# Redesigning a helical minibinder against a Fusobacterium PRD domain protein

Target, a PRD domain-containing protein from Fusobacterium (possibly one domain of it): MKELLKDVQTRLKMSDEEFDMYLPDAEHTTKILKEEKIEFLPDFKLVFYAHMISLAKRLKEDIALDCGDDCPEDEVEREAIEVSEKIIIPLAEKYKRDLNRMEIVLAAIQLQLAMEMQKEN
Starting binder, a 92-residue minibinder: GKKKKLEKLEEFLDEDDEDKEERREMLLLKLDEMLDRFLYQMSIQFLRKFRKSGDKESRRKRRKKYAEAMEKAMELFAKLKEIEKEEEEKDQ

Modelled complex:
């Protein structure tokens, strides 16, 4: 796990200070993924953590993504939404921000992909 | 020559150090946003196509192609961030 997060740091060009700031959020994410028995293929895992770090940055900086009229909520199953909520709600609470539904759905898209790819082996 | 004229234009349009820092921070934040938007848009499109693929080999090929595209996108934005940081070093 630490080696993967260093790879994320390198690919996102994060300073050591920035990396240390969001490391606990990545560890929280990992804990929930393990509890829910969700495994990503390596390249997809890298992308998911990059997204989650970006989301944590948005929470810290009080920036919200807007679903607008084109929210892909119908693309994800309830199970993926629930896992996304388990990850993101505590992060929103940590940064004392209101939760954006779009953030839940976007993370759920990648979780849905992981769940579907796991079923296929 | 051209270099001296460019330097005079930069002085005319130049901003204080705080304004330069704010513009740089906005550009870096914009790059992060653009990458994340690309990645989640790709994820939405991939999910739709993954479900429509009828056989396992077709899904495997799509998965591999998607992973390559996302990796290339991350490499591109990392290079763009390096370019922005190198411009900062030259200004110092």
């Amino acid at each position: 796990m630490k080696e993967l997060l260093k790879d994320v740091q390198t690919r996102l060009k994060m300073s050591d200070e920035e990396f240390d700031m969001y490391l606990p959020d990545a560890e929280h994410t990992t804990k929930i993924l393990k509890e829910e028995k969700i495994e990503f293929l390596p390249d997809f895992k890298l992308v998911f953590y990059a997204h989650m770090i970006s989301l944590a940055k948005r929470l810290k900086e009080d920036i919200a993504l807007d679903c607008g009229d084109d929210c892909p909520e119908d693309e994800v199953e309830r199970e993926a939404i629930e896992v996304s909520e388990k990850i993101i709600i505590p992060l929103a609470e940590k940064y004392k921000r209101d939760l954006n539904r779009m953030e839940i759905v976007l993370a759920a898209i990648q979780l849905q992909l992981a769940m579907e790819m796991q079923k296929e082996n | 020559g051209k270099k001296k004229k460019l330097e005079k234009l930069e002085e005319f349009l130049d901003e204080d150090d705080e304004d330069k820092e704010e513009r740089r921070e906005m550009l870096l934040l914009k790059l992060d946003e653009m990458l994340d938007r690309f990645l989640y848009q790709m994820s939405i499109q991939f999910l739709r196509k993954f479900r429509k693929s009828g056989d396992k080999e077709s899904r495997r090929k799509r998965r591999k192609k998607y992973a390559e595209a996302m990796e290339k996108a991350m490499e591109l934005f990392a290079k763009l961030k390096e370019i922005e940081k190198e411009e900062e070093e030259k200004d110092q």

The target site is mostly helical. A greasy strip (Phe44, Leu46, Val47, Leu106, Ile109, Leu113, Met117) runs between charged patches: acids such as Glu75, Glu116 and Glu120, and bases such as Arg11, Lys13, Lys57 and Arg58. The binder covers it with its helices 3 and 4. Structures and changes in binding alike are computed here; nothing has been measured.

Each variant is compared with the parent, meaning the best design so far.

## Across both helices, from Ser43 to Lys81

The first variant pairs S43E on helix 3 with E75Q on helix 4. The binder's Ser43 grazes target Ile109, Gln110 and Leu113, while its Glu75 has no steady partner. Under S43E and E75Q, predicted affinity for the target goes down, by a lot, so the parent stays. The model gives no trustworthy arrangement to read contacts from. My guess is that a charged Glu43 sits poorly beside Ile109 and Leu113.

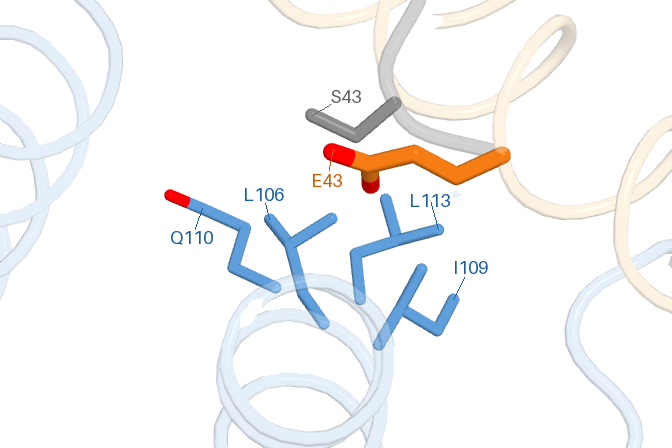
Close-up of S43E, with the old side chain in gray, the new one in orange and target residues Leu106, Ile109, Gln110 and Leu113 in blue. Throughout, dashed lines are the polar contacts of just the one model drawn; the text goes by what most predictions agree on, which may be fewer bonds.

Next come K56A and K81G, both on helix 4. Lys56 lies against target Glu120, and Lys81 hydrogen-bonds to the backbone of target Leu12, though it also sits near the like-charged Lys57. Introduced into this binder, the pair is predicted to be a severe setback for binding, and the parent is kept. Again the new contacts can't be read reliably. Both swaps remove a long, charged side chain, which probably costs something at each end.

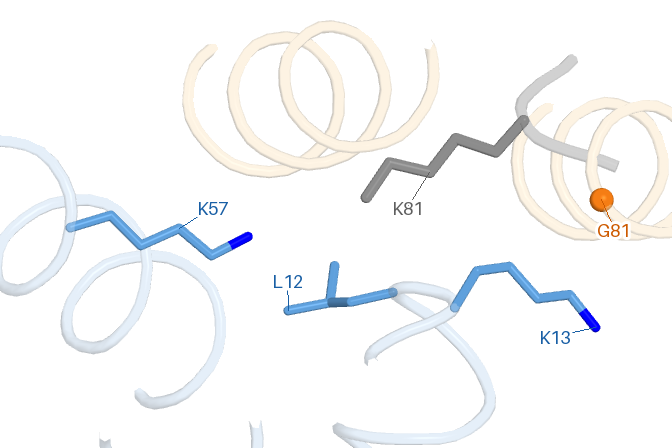
Close-up of K81G, laid onto the earlier design's pose, with target residues Leu12, Lys13 and Lys57.

L39H and K81M are tried together. Leu39 on helix 3 rests on target Val47; Lys81 has the Leu12 contact just described. If I had to sum up this pair in a word, it'd be worse, and the predicted drop is large. The parent stands. No dependable pose comes back, but polar histidine is likely a poorer match than leucine for Val47.

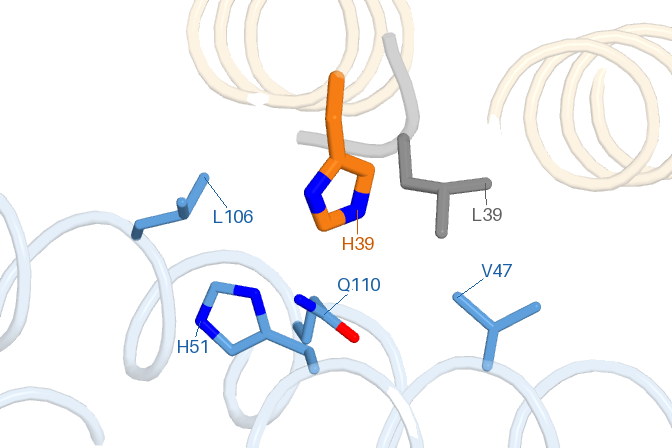
Close-up of L39H, with target residues Val47, His51, Leu106 and Gln110.

K81M then appears alone, against that same hydrogen bond to Leu12's backbone. K81M, compared with the running best, is predicted to reduce affinity for the target, plainly but less drastically than the pair did. It isn't carried forward. Met81 finds no steady partner, and elsewhere the binder's Asp32 loses its salt bridge with target Lys57. Methionine can't replace lysine's charge or its hydrogen bond, which probably explains part of the loss.

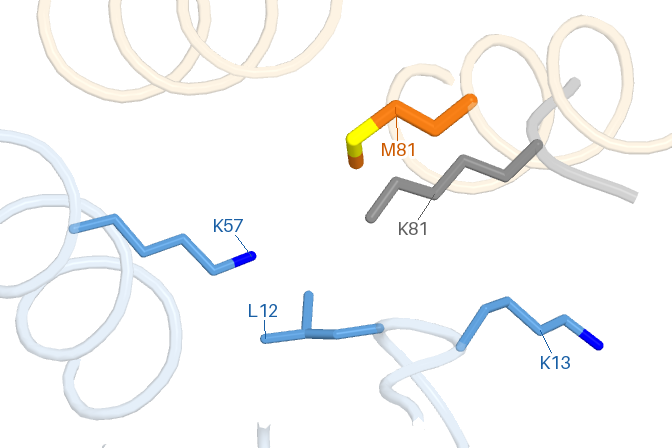
Close-up of K81M, with target residues Leu12, Lys13 and Lys57.

Y66K changes a helix 4 tyrosine whose ring lies against target Phe44. Binding of the binder after Y66K is predicted to be far worse than that of the running best, which remains the parent. The pose is too uncertain to list contacts. Lysine has no aromatic ring to offer Phe44, a plausible reason for the drop.

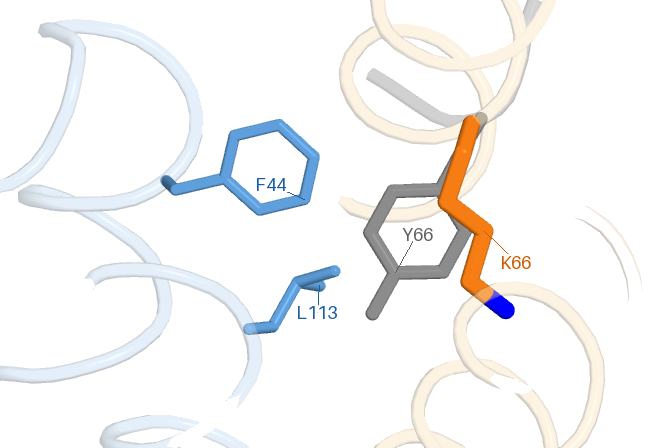
Close-up of Y66K, with target residues Phe44 and Leu113.

K56Y comes with E75M. Lys56 sits against target Glu120, and the binder's Glu75 still touches nothing steadily. Under K56Y and E75M, affinity is predicted to go down sharply, and the parent holds its place. Tyr56 only brushes Glu120 and Met75 only brushes target Arg11. Losing a positive charge beside Glu120 may hurt, but these contacts don't account for so large a drop.

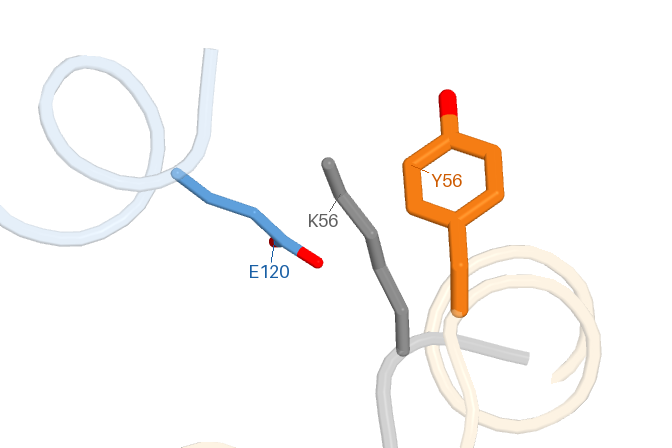
Close-up of K56Y, with target residue Glu120.

## Along helix 3, from Leu47 to Arg48

L47H replaces a leucine that nestles against target Gln112 and Leu113. Introduced into this binder, L47H is predicted to be a clear setback for binding, so it is dropped. The pose shifts: His47 now hydrogen-bonds to the backbone of target Glu75 and touches Glu75, Val76 and Ile109, while the binder's Asp36 loses its contacts with target His51 and Ser54. The new polar contact probably doesn't repay the lost greasy one at Leu113.

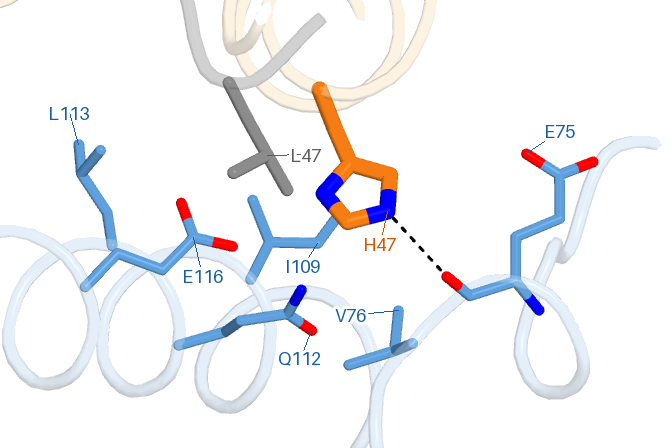
Close-up of L47H, with target residues Glu75, Val76, Ile109, Gln112, Leu113 and Glu116.

K49A alters a helix 3 lysine with no steady target contact. If I had to sum up K49A in a word, it'd be better: predicted binding improves, and this becomes the new parent. Ala49 touches nothing either. Elsewhere, Tyr40 now reaches target Leu65 and the backbone of Asp66, and Phe46 reaches Met117, while Glu71 loses some contact with Arg11. The contacts don't show why a swap at position 49 should cause this.

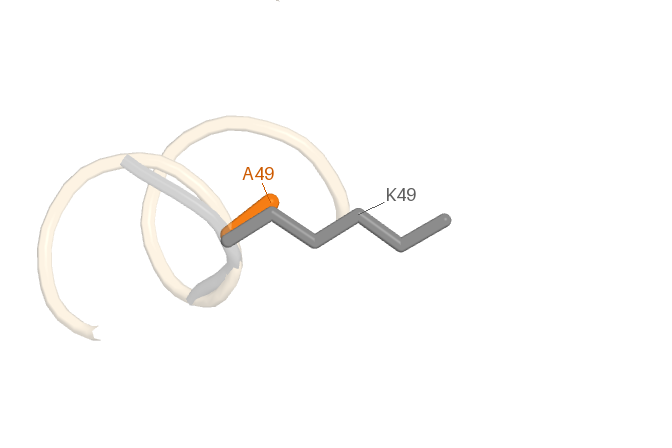
Close-up of K49A, where no target residue is close enough to be drawn.

D36Q and R51H change two charged residues. The binder's Asp36 hydrogen-bonds to target His51, touches Ser54 and forms a salt bridge with Arg58; its Arg51 bonds to the backbone of target Glu75 and pairs with Glu116. The pair, compared with the running best, is predicted to reduce affinity for the target heavily, and the parent stays. Gln36 keeps its bond to target His51 but not the salt bridge, and the binder's new histidine merely skims Glu116. Lost charge pairing is the likely theme, though the two swaps can't be separated.

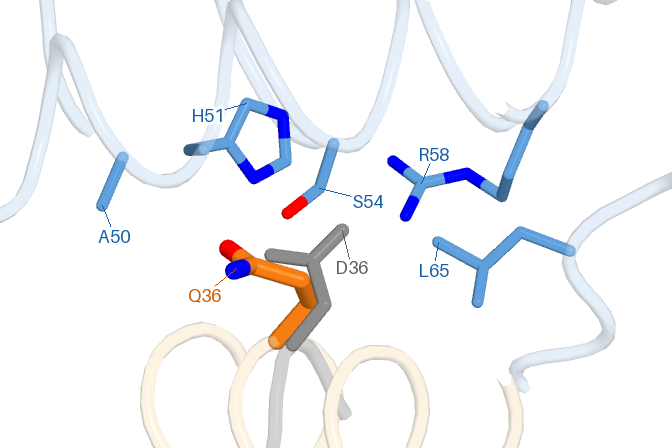
Close-up of D36Q, with target residues Ala50, His51, Ser54, Arg58 and Leu65.

F50Y adds a hydroxyl to a phenylalanine that covers target Glu116, Met117 and Glu120. Binding of the binder after F50Y is predicted to be about on par with that of the running best, so the parent doesn't change. Tyr50 still rests on Met117 and gains a hydrogen bond to Glu120, but gives up its packing against both acids. That looks like an even trade, with the ring preserved.

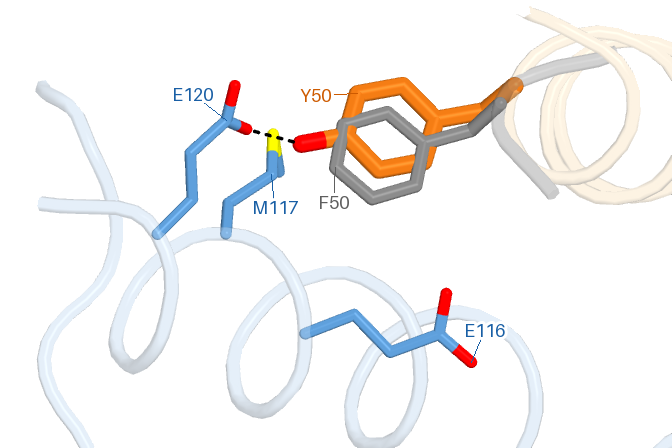
Close-up of F50Y, with target residues Glu116, Met117 and Glu120.

L47K and R48K sit side by side. Leu47 covers target Gln112 and Leu113; Arg48 forms salt bridges with target Asp70 and Glu75. Under this pair, predicted affinity goes down by a wide margin, and neither swap is kept. No reliable pose emerges. Since R48K preserves the charge, I'd suspect the lysine placed near Leu113 first, but the pair doesn't prove it.

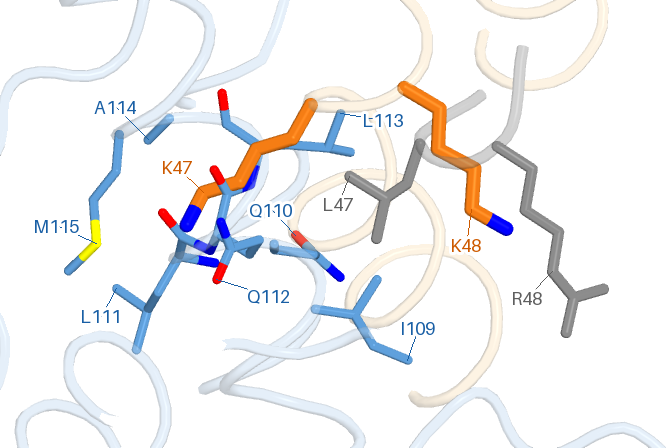
Close-up of L47K and R48K, laid onto the earlier design's pose, with target residues Ile109 to Met115.

## Around Leu65 and the Glu120 end

R37E joins K81M. Arg37 on helix 3 lies against target Leu65; in this parent, Lys81 has only the like-charged target Lys57 close by. Introduced into this binder, the pair is predicted to be a major setback for binding, and the parent survives. The modelled contacts are too unsure to use. Glu37 would put a negative charge near target Asp66, a reasonable suspect.

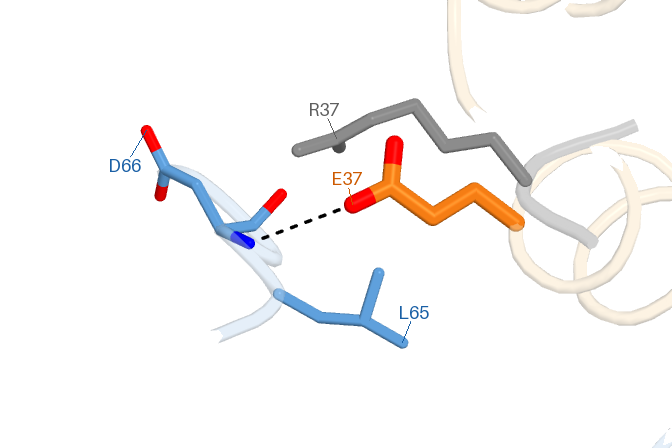
Close-up of R37E, with target residues Leu65 and Asp66.

F50A returns to the phenylalanine over target Glu116, Met117 and Glu120. If I had to sum up F50A in a word, it'd be worse, with a large predicted loss. The parent is unchanged. The pose can't be trusted, but alanine is far too small to fill the space of an aromatic ring, which F50Y keeps.

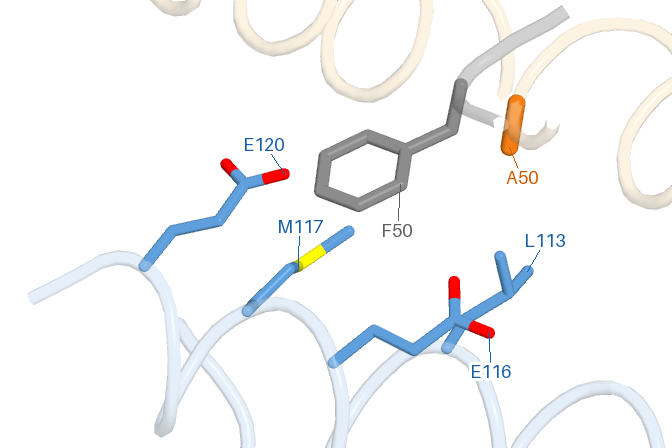
Close-up of F50A, with target residues Leu113, Glu116, Met117 and Glu120.

R37K and R59K trade arginines for lysines. Arg37 touches target Leu65, and Arg59 on helix 4 forms a salt bridge with Glu120. The pair, compared with the running best, is predicted to roughly preserve affinity for the target, so the parent stays. Lys37 hydrogen-bonds to the backbone of Asp66, where Tyr40 loses its own bond, and Lys59 keeps the Glu120 salt bridge. Conserved charge probably explains the tie.

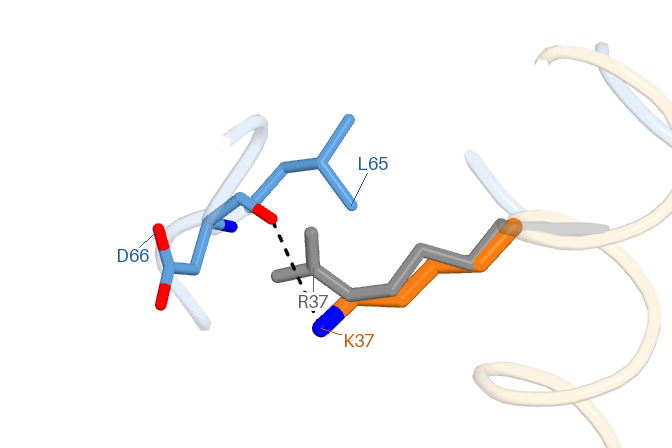
Close-up of R37K, with target residues Leu65 and Asp66.

## The helix 4 face, around Phe44 and Arg11

Y66W is paired with E82D. In the current parent Tyr66 has no steady contact, while Glu82 lies against target Lys13 and forms a salt bridge with it. Binding of the binder after these swaps is predicted to be better than that of the running best, and both are carried forward. Trp66 now covers target Asp43, Phe44 and Val47, and Asp82 keeps the salt bridge. Tryptophan's larger aromatic surface is the likelier source of the gain, though the pair isn't split.

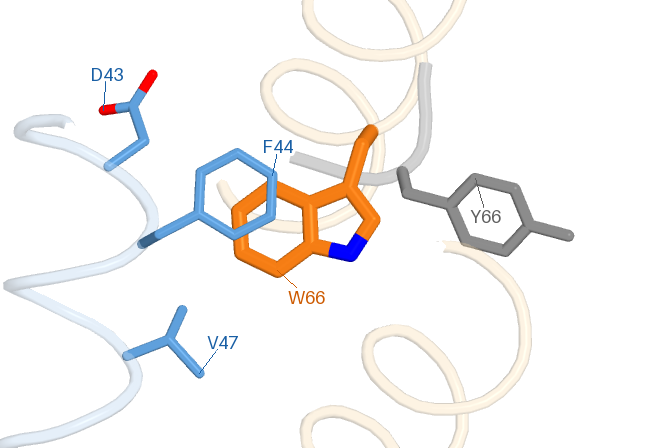
Close-up of Y66W, with target residues Asp43, Phe44 and Val47.

R63K and A78M come next. Arg63 lies along target Leu41 and Phe44, and Ala78 sits against Lys13. Under this pair, predicted affinity goes down steeply, and the parent remains. There is no dependable pose to explain it. R63K keeps the charge, so the much bulkier Met78 may be the problem, but that is unproven.

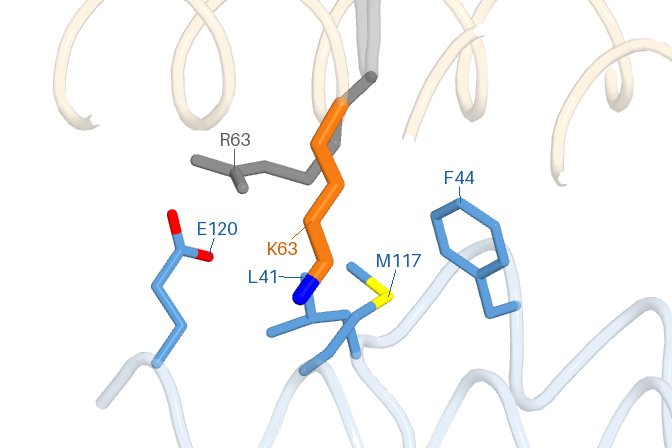
Close-up of R63K, laid onto the earlier design's pose, with target residues Leu41, Phe44, Met117 and Glu120.

E71D and A78E face the target's basic patch: Glu71 forms a salt bridge with Arg11, and Ala78 touches Lys13. Introduced into this binder, the pair is predicted to be a serious setback for binding, and it is discarded. Oddly, Asp71 keeps its salt bridge and Glu78 gains one, also with Arg11. Meanwhile Trp66 loses Asp43 and Met70 loses Leu46. The contacts don't really explain so large a drop.

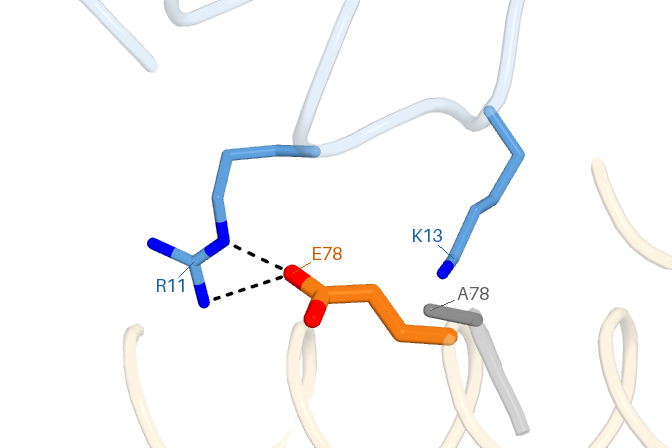
Close-up of A78E, with target residues Arg11 and Lys13.

Y40S and M74F span both helices. Tyr40 lies against target Leu65 and Leu106, and Met74 against Arg11. If I had to sum up this pair in a word, it'd be better, by a plain predicted margin, and it becomes the parent. Ser40 makes only glancing contacts, while Phe74 covers Arg11, Leu46 and Ala50, and Arg37 regains Leu65. Phenylalanine's greasy ring suits Leu46 and Ala50, so it may well outweigh the lost tyrosine.

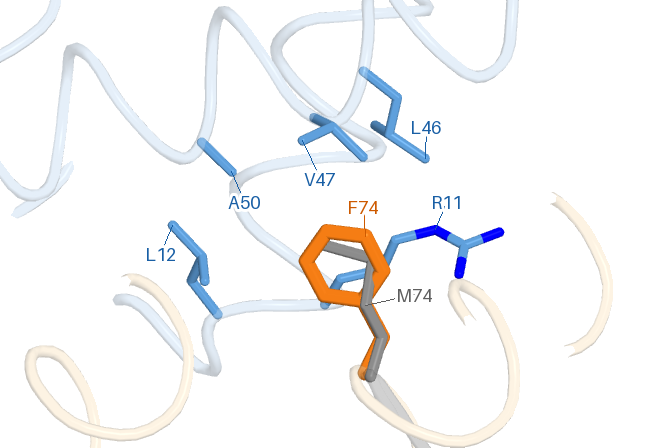
Close-up of M74F, with target residues Arg11, Leu12, Leu46, Val47 and Ala50.

## What this target wants from a binder

The best design overall carries K49A, Y66W, E82D, Y40S and M74F, and is predicted to bind far better than the start.

Final binder: GKKKKLEKLEEFLDEDDEDKEERREMLLLKLDEMLDRFLSQMSIQFLRAFRKSGDKESRRKRRKKWAEAMEKAFELFAKLKDIEKEEEEKDQ

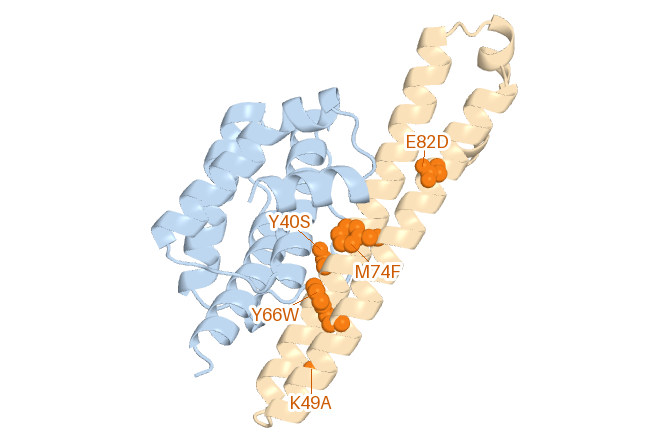
The whole final complex, target in pale blue and binder in pale orange, with the side chains that differ from the start as orange spheres.

The predictions favor a greasy core. Position 50 wants an aromatic ring over Met117: tyrosine matches phenylalanine, alanine fails. Position 47 wants leucine against Leu113; histidine does worse, and lysine fails in a pair. At 66, tryptophan over Phe44 looks best, though its gain came alongside E82D, and lysine does badly. Phe74 looks helpful against Leu46 and Ala50, with the same caution about its partner Y40S.

Around that core, charge should match. Positions 37 and 59 accept lysine or arginine near Asp66 and Glu120, and the one test of an acid at 37, made with K81M, does badly. Lysine is the safe choice at 81, where methionine alone costs affinity. Keeping Lys56, Asp36 and Arg51 also looks wise, though their swaps were only tested in pairs.

What to avoid, with the same doubt about pairs, is an acid at 43 or a large side chain at 78. The gain from K49A is a reminder that a position without target contacts can still matter, for reasons the contacts don't reveal.